Designing a minibinder against a bacterial DUF4261 protein

Our target was a bacterial protein containing a DUF4261 domain, and the sequence used may cover just one domain of it.

Target: PVFNWIWFGLYRTEKGISGYTYGMECFGKDELEIIDADAQPSDVRDFLSSLASYVLEYDVTLHDGETIGFSADEKHSIVRSQGVALPDRMTLKISYGIS

The starting design, a 92-residue minibinder: MKLYKKVGGLTLYVEEDEDGKNLTVTLTPPEGEILVYDTLEEHQEARKLAEEAIEIVREFLKKHGFDSISLENLRKLKEKGINVEMKNYGNQ

Modelled complex:
């Protein structure tokens, strides 16, 4: 399955845990990033993994300004901007740890 | 053919069988752990292995007549009995 083609990079910053995907672009999708999450690395990786799987399995295109969630109480805003870990391309920043 | 490389705790394994019909590319963090780098700079060194893994697959596809990675091209290869498997234990 194409999900196994996606590598998840996690790194610490002075503000929290950041993570991103590498490989989504092989399948025509923007890479995903979470910046400075107040969360455990496993929470960040699991969220990125779940979102990447959703995007690839259902051939979803996420858009700048949209909000997504895996449950009724979960809302994550999406901003398309210059990548932080991937500064040579635009990526989707997904808010994480809000509410 | 077999290739082994390790950078920043991440290990790249590549195995291509004798007749060139099966390629396996494996990226492995330390057993049982989520690999988290202390800085963006350290992570960038390890990402070079992920970049290399993709390039190895891209070159394999070129050898079989495809100039890009895509679901369609992977499907066409499989129809010809040519398999590419990516194993990424960082996703577990």
């Amino acid at each position: 399955p194409v999900f196994n083609w996606i590598w998840f990079g996690l790194y610490r910053t002075e503000k929290g845990i950041s993570g991103y995907t590498y490989g989504m672009e092989c399948f025509g999708k923007d890479e995903l990033e979470i910046i400075d999450a107040d969360a455990q690395p496993s929470d960040v990786r699991d969220f990125l993994s779940s979102l990447a799987s959703y995007v690839l399995e259902y051939d979803v295109t996420l858009h700048d300004g949209e909000t997504i969630g895996f449950s009724a109480d979960e809302k994550h805003s999406i901003v398309r901007s210059q990548g932080v870990a991937l500064p040579d391309r635009m990526t989707l920043k997904i808010s994480y740890g809000i509410s | 053919m077999k290739l082994y490389k390790k950078v920043g705790g991440l290990t790249l394994y590549v195995e291509e069988d004798e007749d060139g019909k099966n390629l396996t590319v494996t990226l492995t963090p330390p057993e049982g752990e989520i690999l988290v780098y202390d800085t963006l700079e350290e992570h960038q060194e390890a990402r070079k292995l992920a970049e290399e893994a993709i390039e190895i697959v891209r070159e394999f596809l070129k050898k079989h007549g495809f100039d890009s990675i895509s679901l369609e091209n992977l499907r066409k290869l499989k129809e010809k009995g040519i398999n590419v498997e990516m194993k990424n234990y960082g996703n577990q």

The target site was rich in aromatic residues, with W5 and F27 in helices and W7, Y11, Y20 and Y22 in strands. The arginines R12 and R45 added positive charge. Structures were modelled and outcomes were judged from those models, with no affinity ever measured. Each variant was compared with the reference, the best design up to that point. Substitutions always refer to the binder.

1. With L10->Y and L74->G together, predicted affinity hardly moved, and the starting design remained the reference. In the binder's second strand, tyrosine lay against target W7 as leucine had. Glycine in helix 2 gave up the contact with target W5, as did binder V57 and V84. Binder N88 reached W5 instead, and I54 met target Y22, which may have compensated.

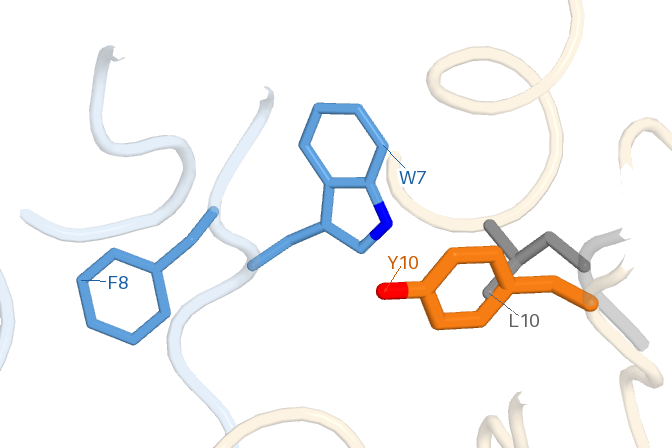
L10->Y beside target W7 and F8, with the old side chain gray, the new one orange and target residues blue. Dashes in these pictures mark polar contacts in a single prediction; the discussion ignores those that don't recur across predictions.

2. The pair I54->V and I69->N came out behind in the prediction and was dropped. The smaller valine in helix 1 still touched target C26 and added Y22 and G23. In the loop, asparagine hydrogen-bonded to the backbone of C26 but lost isoleucine's contact with target W5. Polar bonds may have been a poor exchange for covering that ring, although either substitution could have been responsible.

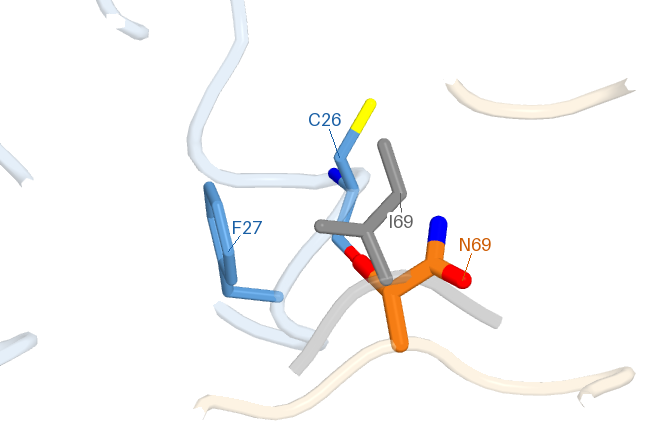
I69->N near target C26 and F27, with the old binder laid onto the new pose.

3. On its own, L74->K was predicted to weaken binding, so leucine stayed. Lysine only grazed target W5, and nearby binder L71 lost target F27. Since glycine had been tolerated here in variant 1, the missing leucine contact was probably not the whole story. A charge beside this nonpolar patch was a likelier problem.

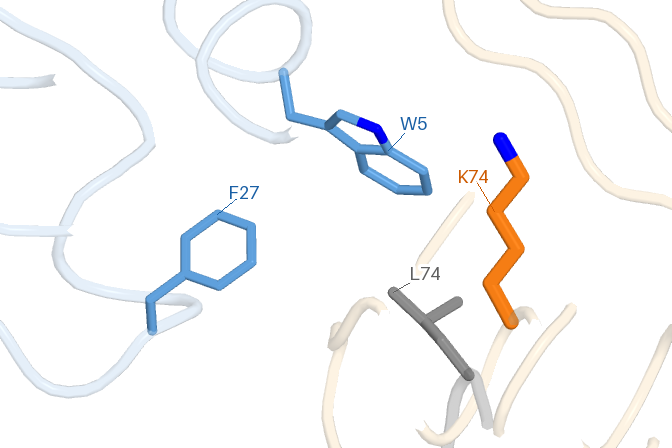
L74->K with target W5 and F27.

4. Combining L10->G, Y37->M and A50->S scored level with the reference, which was retained. Glycine lost target W7, but binder L35 picked it up, and serine in helix 1 touched it as alanine had. Methionine preserved the loop's hydrogen bonds to target L10 and R12. These ran from backbone to backbone, which could explain why the tyrosine ring was dispensable here.

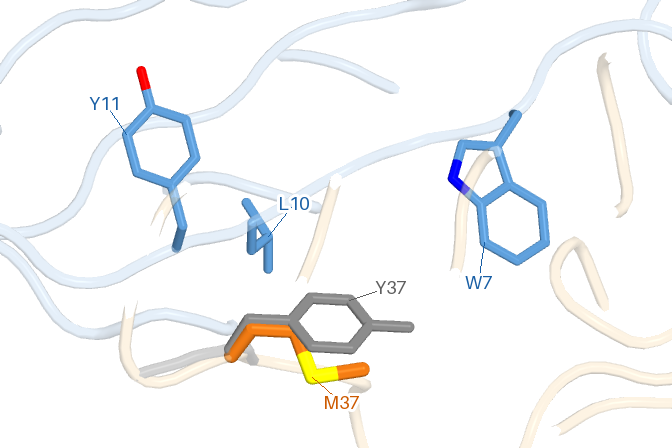
Y37->M alongside target W7, L10 and Y11.

5. Predicted affinity fell with Y37->L, A50->L and N88->Q, and none was kept. Leucine at 37 held the backbone bond to target L10 but lost that to R12. The longer glutamine in strand 4 still bonded to the backbone of target I6 and added that of N4. Leucine at 50 spanned target W7 and Y22, while binder H43 and R47 lost W7. Crowding around that ring was one possible cause.

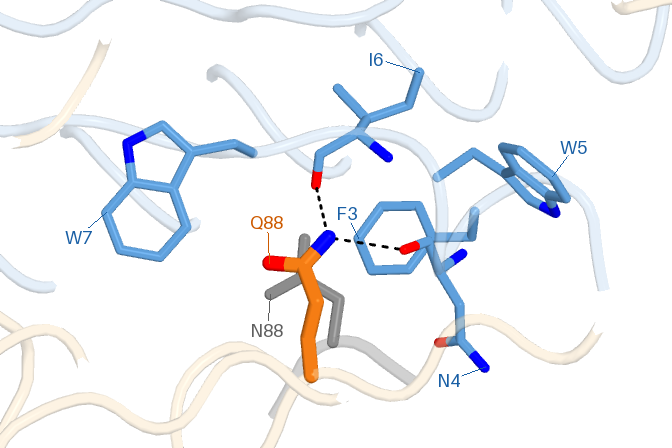
N88->Q beside target F3, N4, W5, I6 and W7.

6. The single substitution V84->I was expected to enhance affinity, and this variant became the reference. Both side chains rested against target W5 from strand 4, so the contacts alone did not explain the gain. Isoleucine keeps the branched shape that suits a strand, and its extra carbon may have fitted the tryptophan more snugly.

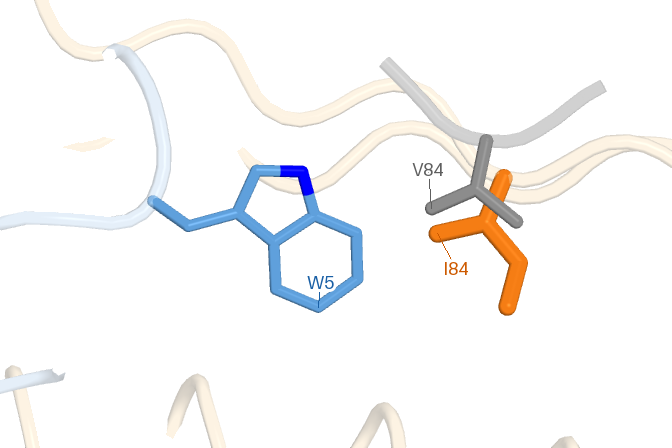
V84->I next to target W5.

7. L74->F with N88->D scored below the new reference and was set aside. Phenylalanine maintained the contact with target W5. Aspartate, however, lost asparagine's contact with target N4 and its bond to the I6 backbone, and binder N91 lost its bonds to target F3 and I6. Aspartate lacks the amide that donates hydrogen bonds, making it the more plausible culprit, though it was not tested alone.

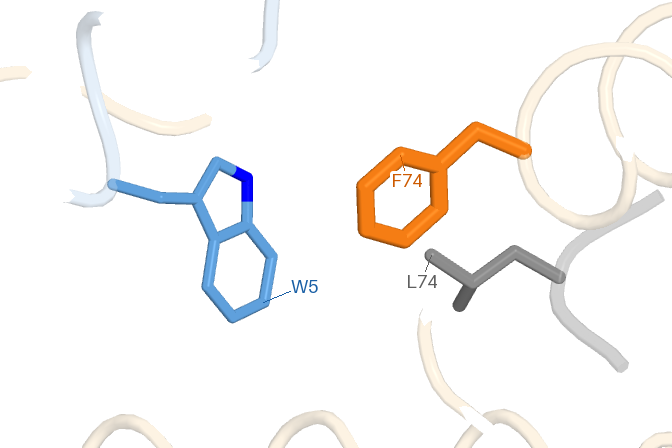
L74->F with target W5.

8. Together, V36->Y, A50->W and N88->K were expected to reduce affinity, leaving the reference unchanged. The loop tyrosine reached target I17 but gave up Y11. Tryptophan at 50 touched target W5 and W7 in place of W7 and Y22, while lysine preserved asparagine's contacts. Binder R47 lost target L86 and binder I54 lost C26, suggesting that the added bulk disturbed the seating of helix 1.

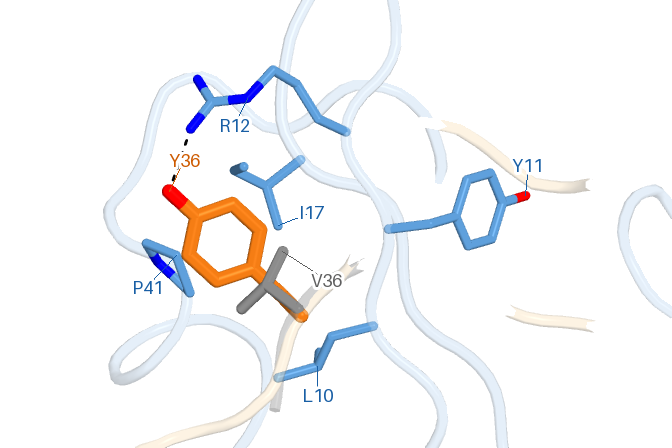
V36->Y among target L10, Y11, R12, I17 and P41.

9. H43->A with Q44->E came out far ahead in the prediction, and both were carried forward. In helix 1, histidine had hydrogen-bonded to target Y20. Glutamate now took over that role from a position where glutamine had made no lasting contact, and alanine nestled against target Y11 and Y20. Binder Y37 also reached Y11, and L40 reached Y20. The smaller residue may have let the helix settle closer while the carboxylate accepted the tyrosine's hydroxyl, but their contributions could not be separated.

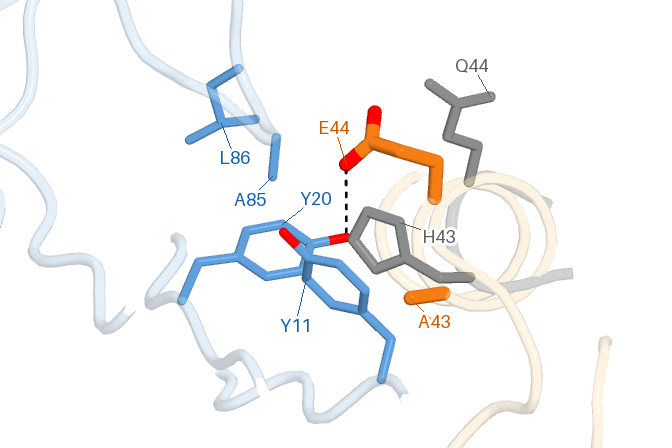
H43->A and Q44->E with target Y11, Y20, A85 and L86.

10. L35->N, E51->D and I84->A left predicted affinity about where it was, and were not adopted. Loop position 35 only brushed target L10 with either residue. Aspartate in helix 1 gained a hydrogen bond to target Y22, while alanine largely withdrew from target W5. A gain and a loss may have cancelled.

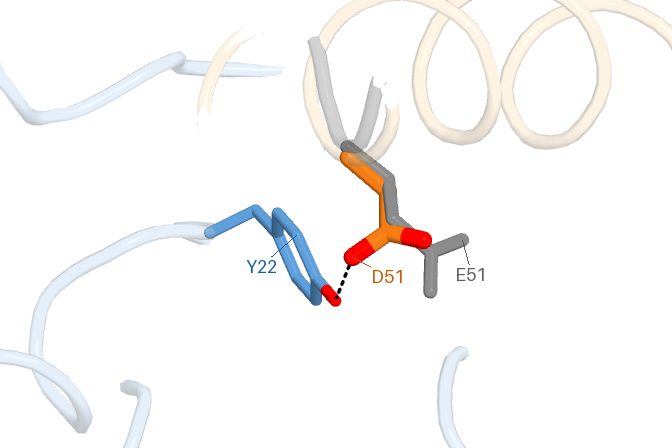
E51->D beside target Y22.

11. The variant carrying Y37->R and N91->I scored below the reference and was discarded. Arginine kept tyrosine's backbone bonds and its contact with target Y11, though it put a positive charge near target R12. Near the binder's tail, isoleucine still touched target F8 but lost asparagine's bonds to the F3 and I6 backbone. Binder L40, A43 and E44 also lost target Y20. Any of these changes could have contributed.

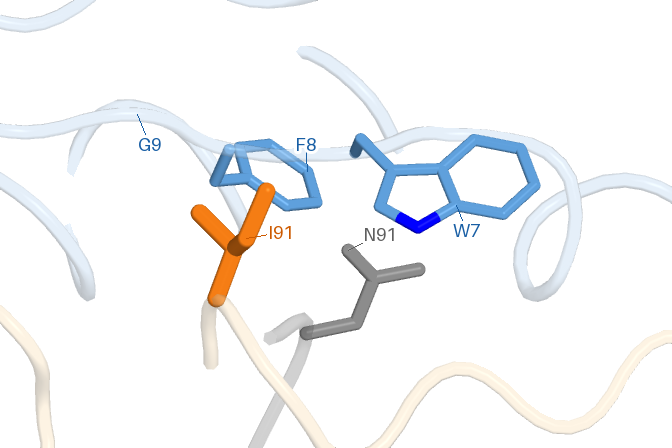
N91->I near target W7, F8 and G9, with the old binder laid onto the new pose.

12. Predicted affinity rose with A50->V, M86->F and G90->N, which together made the next reference. Valine extended alanine's contact with target W7 to Y22. Phenylalanine in strand 4 kept target W5 but released N4, whose backbone now bonded to binder N88. Position 90 stayed peripheral, skimming target I6, W7 and F8 instead of R45. Binder Y37 and N88 also gained W7, so fuller coverage of the tryptophans was a plausible explanation. The E44 bond to target Y20 disappeared, suggesting that it was not essential.

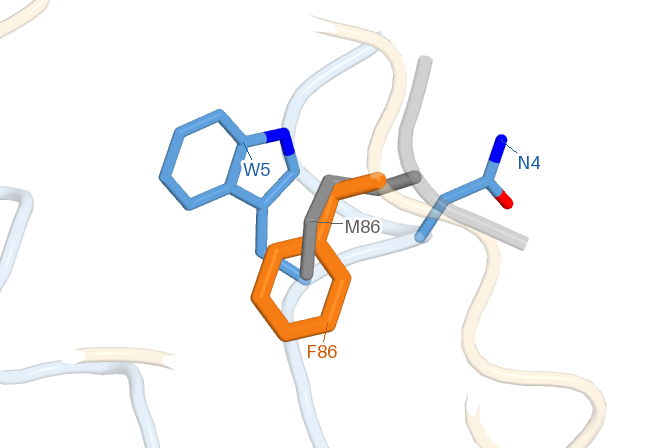
M86->F with target N4 and W5.

13. E33->T and T39->S made no appreciable difference to the prediction, so the reference stood. Both lay in loops at the margin. Position 33 stayed clear of the target, and position 39 only skirted target Y11 and R12, so there was probably little to gain or lose.

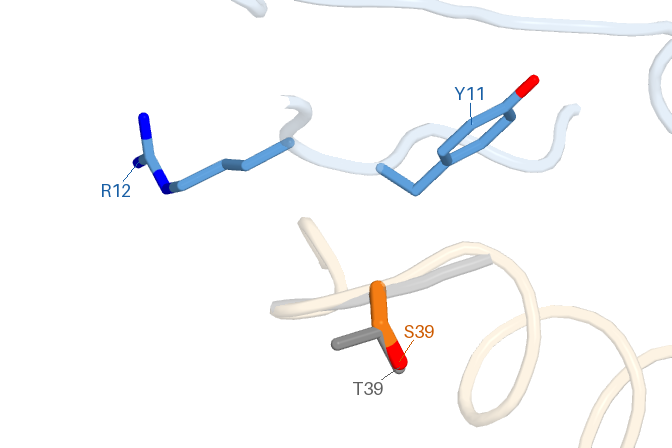
T39->S near target Y11 and R12.

14. R47->F alone was predicted to weaken binding sharply, and arginine was retained. From helix 1, arginine had stretched across target W7, Y20, Y22 and L86. Phenylalanine lost W7, as did binder Y37 and A46, and Y37 also lost target Y11. A long, flexible side chain with a positive tip can lie favorably against aromatic faces, and a rigid, neutral ring apparently could not replace it.

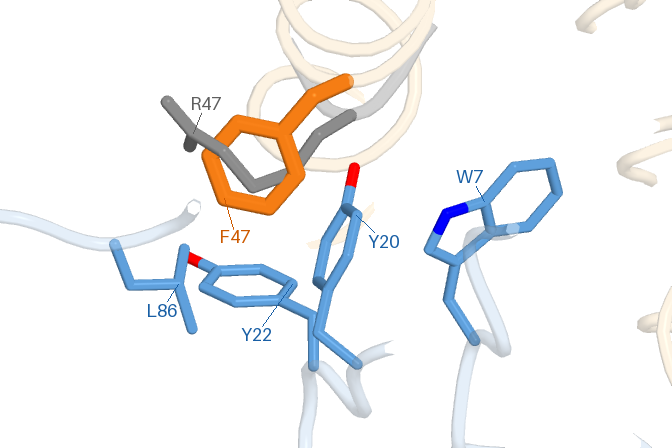
R47->F among target W7, Y20, Y22 and L86.

15. L74->I with N88->K came out behind in the prediction, and neither was kept. Isoleucine held target W5 but lost F27. Lysine still bonded to the target I6 backbone, but lost W7 and the backbone pairing with N4. Every variant that replaced binder N88 had scored lower, hinting that asparagine fitted best, although other substitutions always came with it.

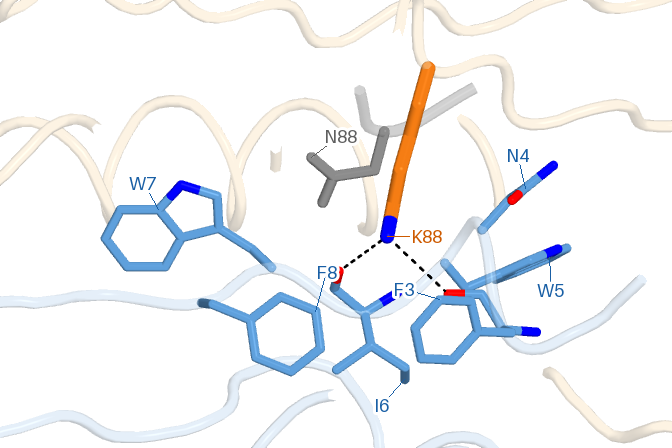
N88->K beside target F3, N4, W5, I6, W7 and F8.

16. F86->T lowered predicted affinity and was not taken forward. Threonine still touched target W5, but binder L74 and I84 no longer did. The larger, nonpolar phenylalanine seemed to help hold this cluster together around the tryptophan.

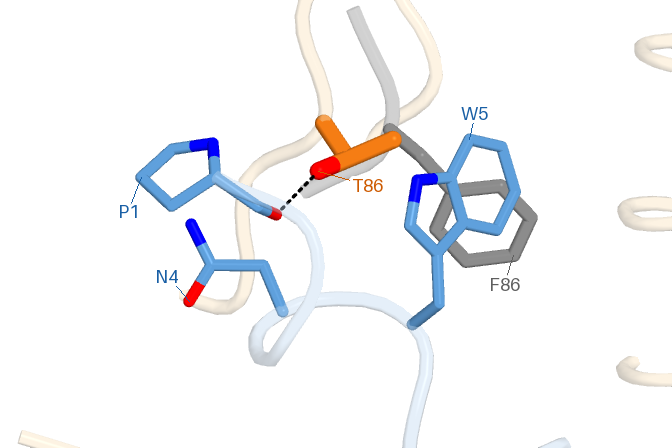
F86->T with target P1, N4 and W5.

The best design overall was variant 12, carrying H43->A, Q44->E, A50->V, V84->I, M86->F and G90->N. It came out far ahead of the start in the prediction, with a confidently modelled interface.

Final design: MKLYKKVGGLTLYVEEDEDGKNLTVTLTPPEGEILVYDTLEEAEEARKLVEEAIEIVREFLKKHGFDSISLENLRKLKEKGINIEFKNYNNQ

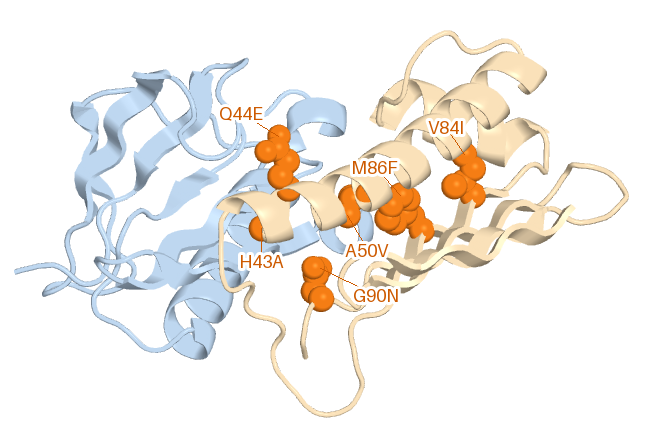
The whole final complex, with the target pale blue, the binder pale orange and side chains that differ from the start as orange spheres.

What the predictions favored, above all, was close coverage of the target's aromatic rings. Around target W5 and F27, that meant nonpolar binder residues at 57, 69, 71, 74, 84 and 86, with single substitutions supporting isoleucine at 84 and phenylalanine at 86. Across target W7, Y20 and Y22, it meant arginine at 47 and a modest side chain such as valine at 50, with alanine at 43 and glutamate at 44 favored as a pair. Backbone bonds from binder 37 to target L10 and R12, and from asparagine 88 to target N4 and I6, secured the edges.

The clearest changes to avoid were phenylalanine at 47, lysine at 74 and threonine at 86. Bulky residues at 50, a polar residue at 69 and replacements for N88 or N91 were also disfavored in the predictions, but only in combination with other substitutions.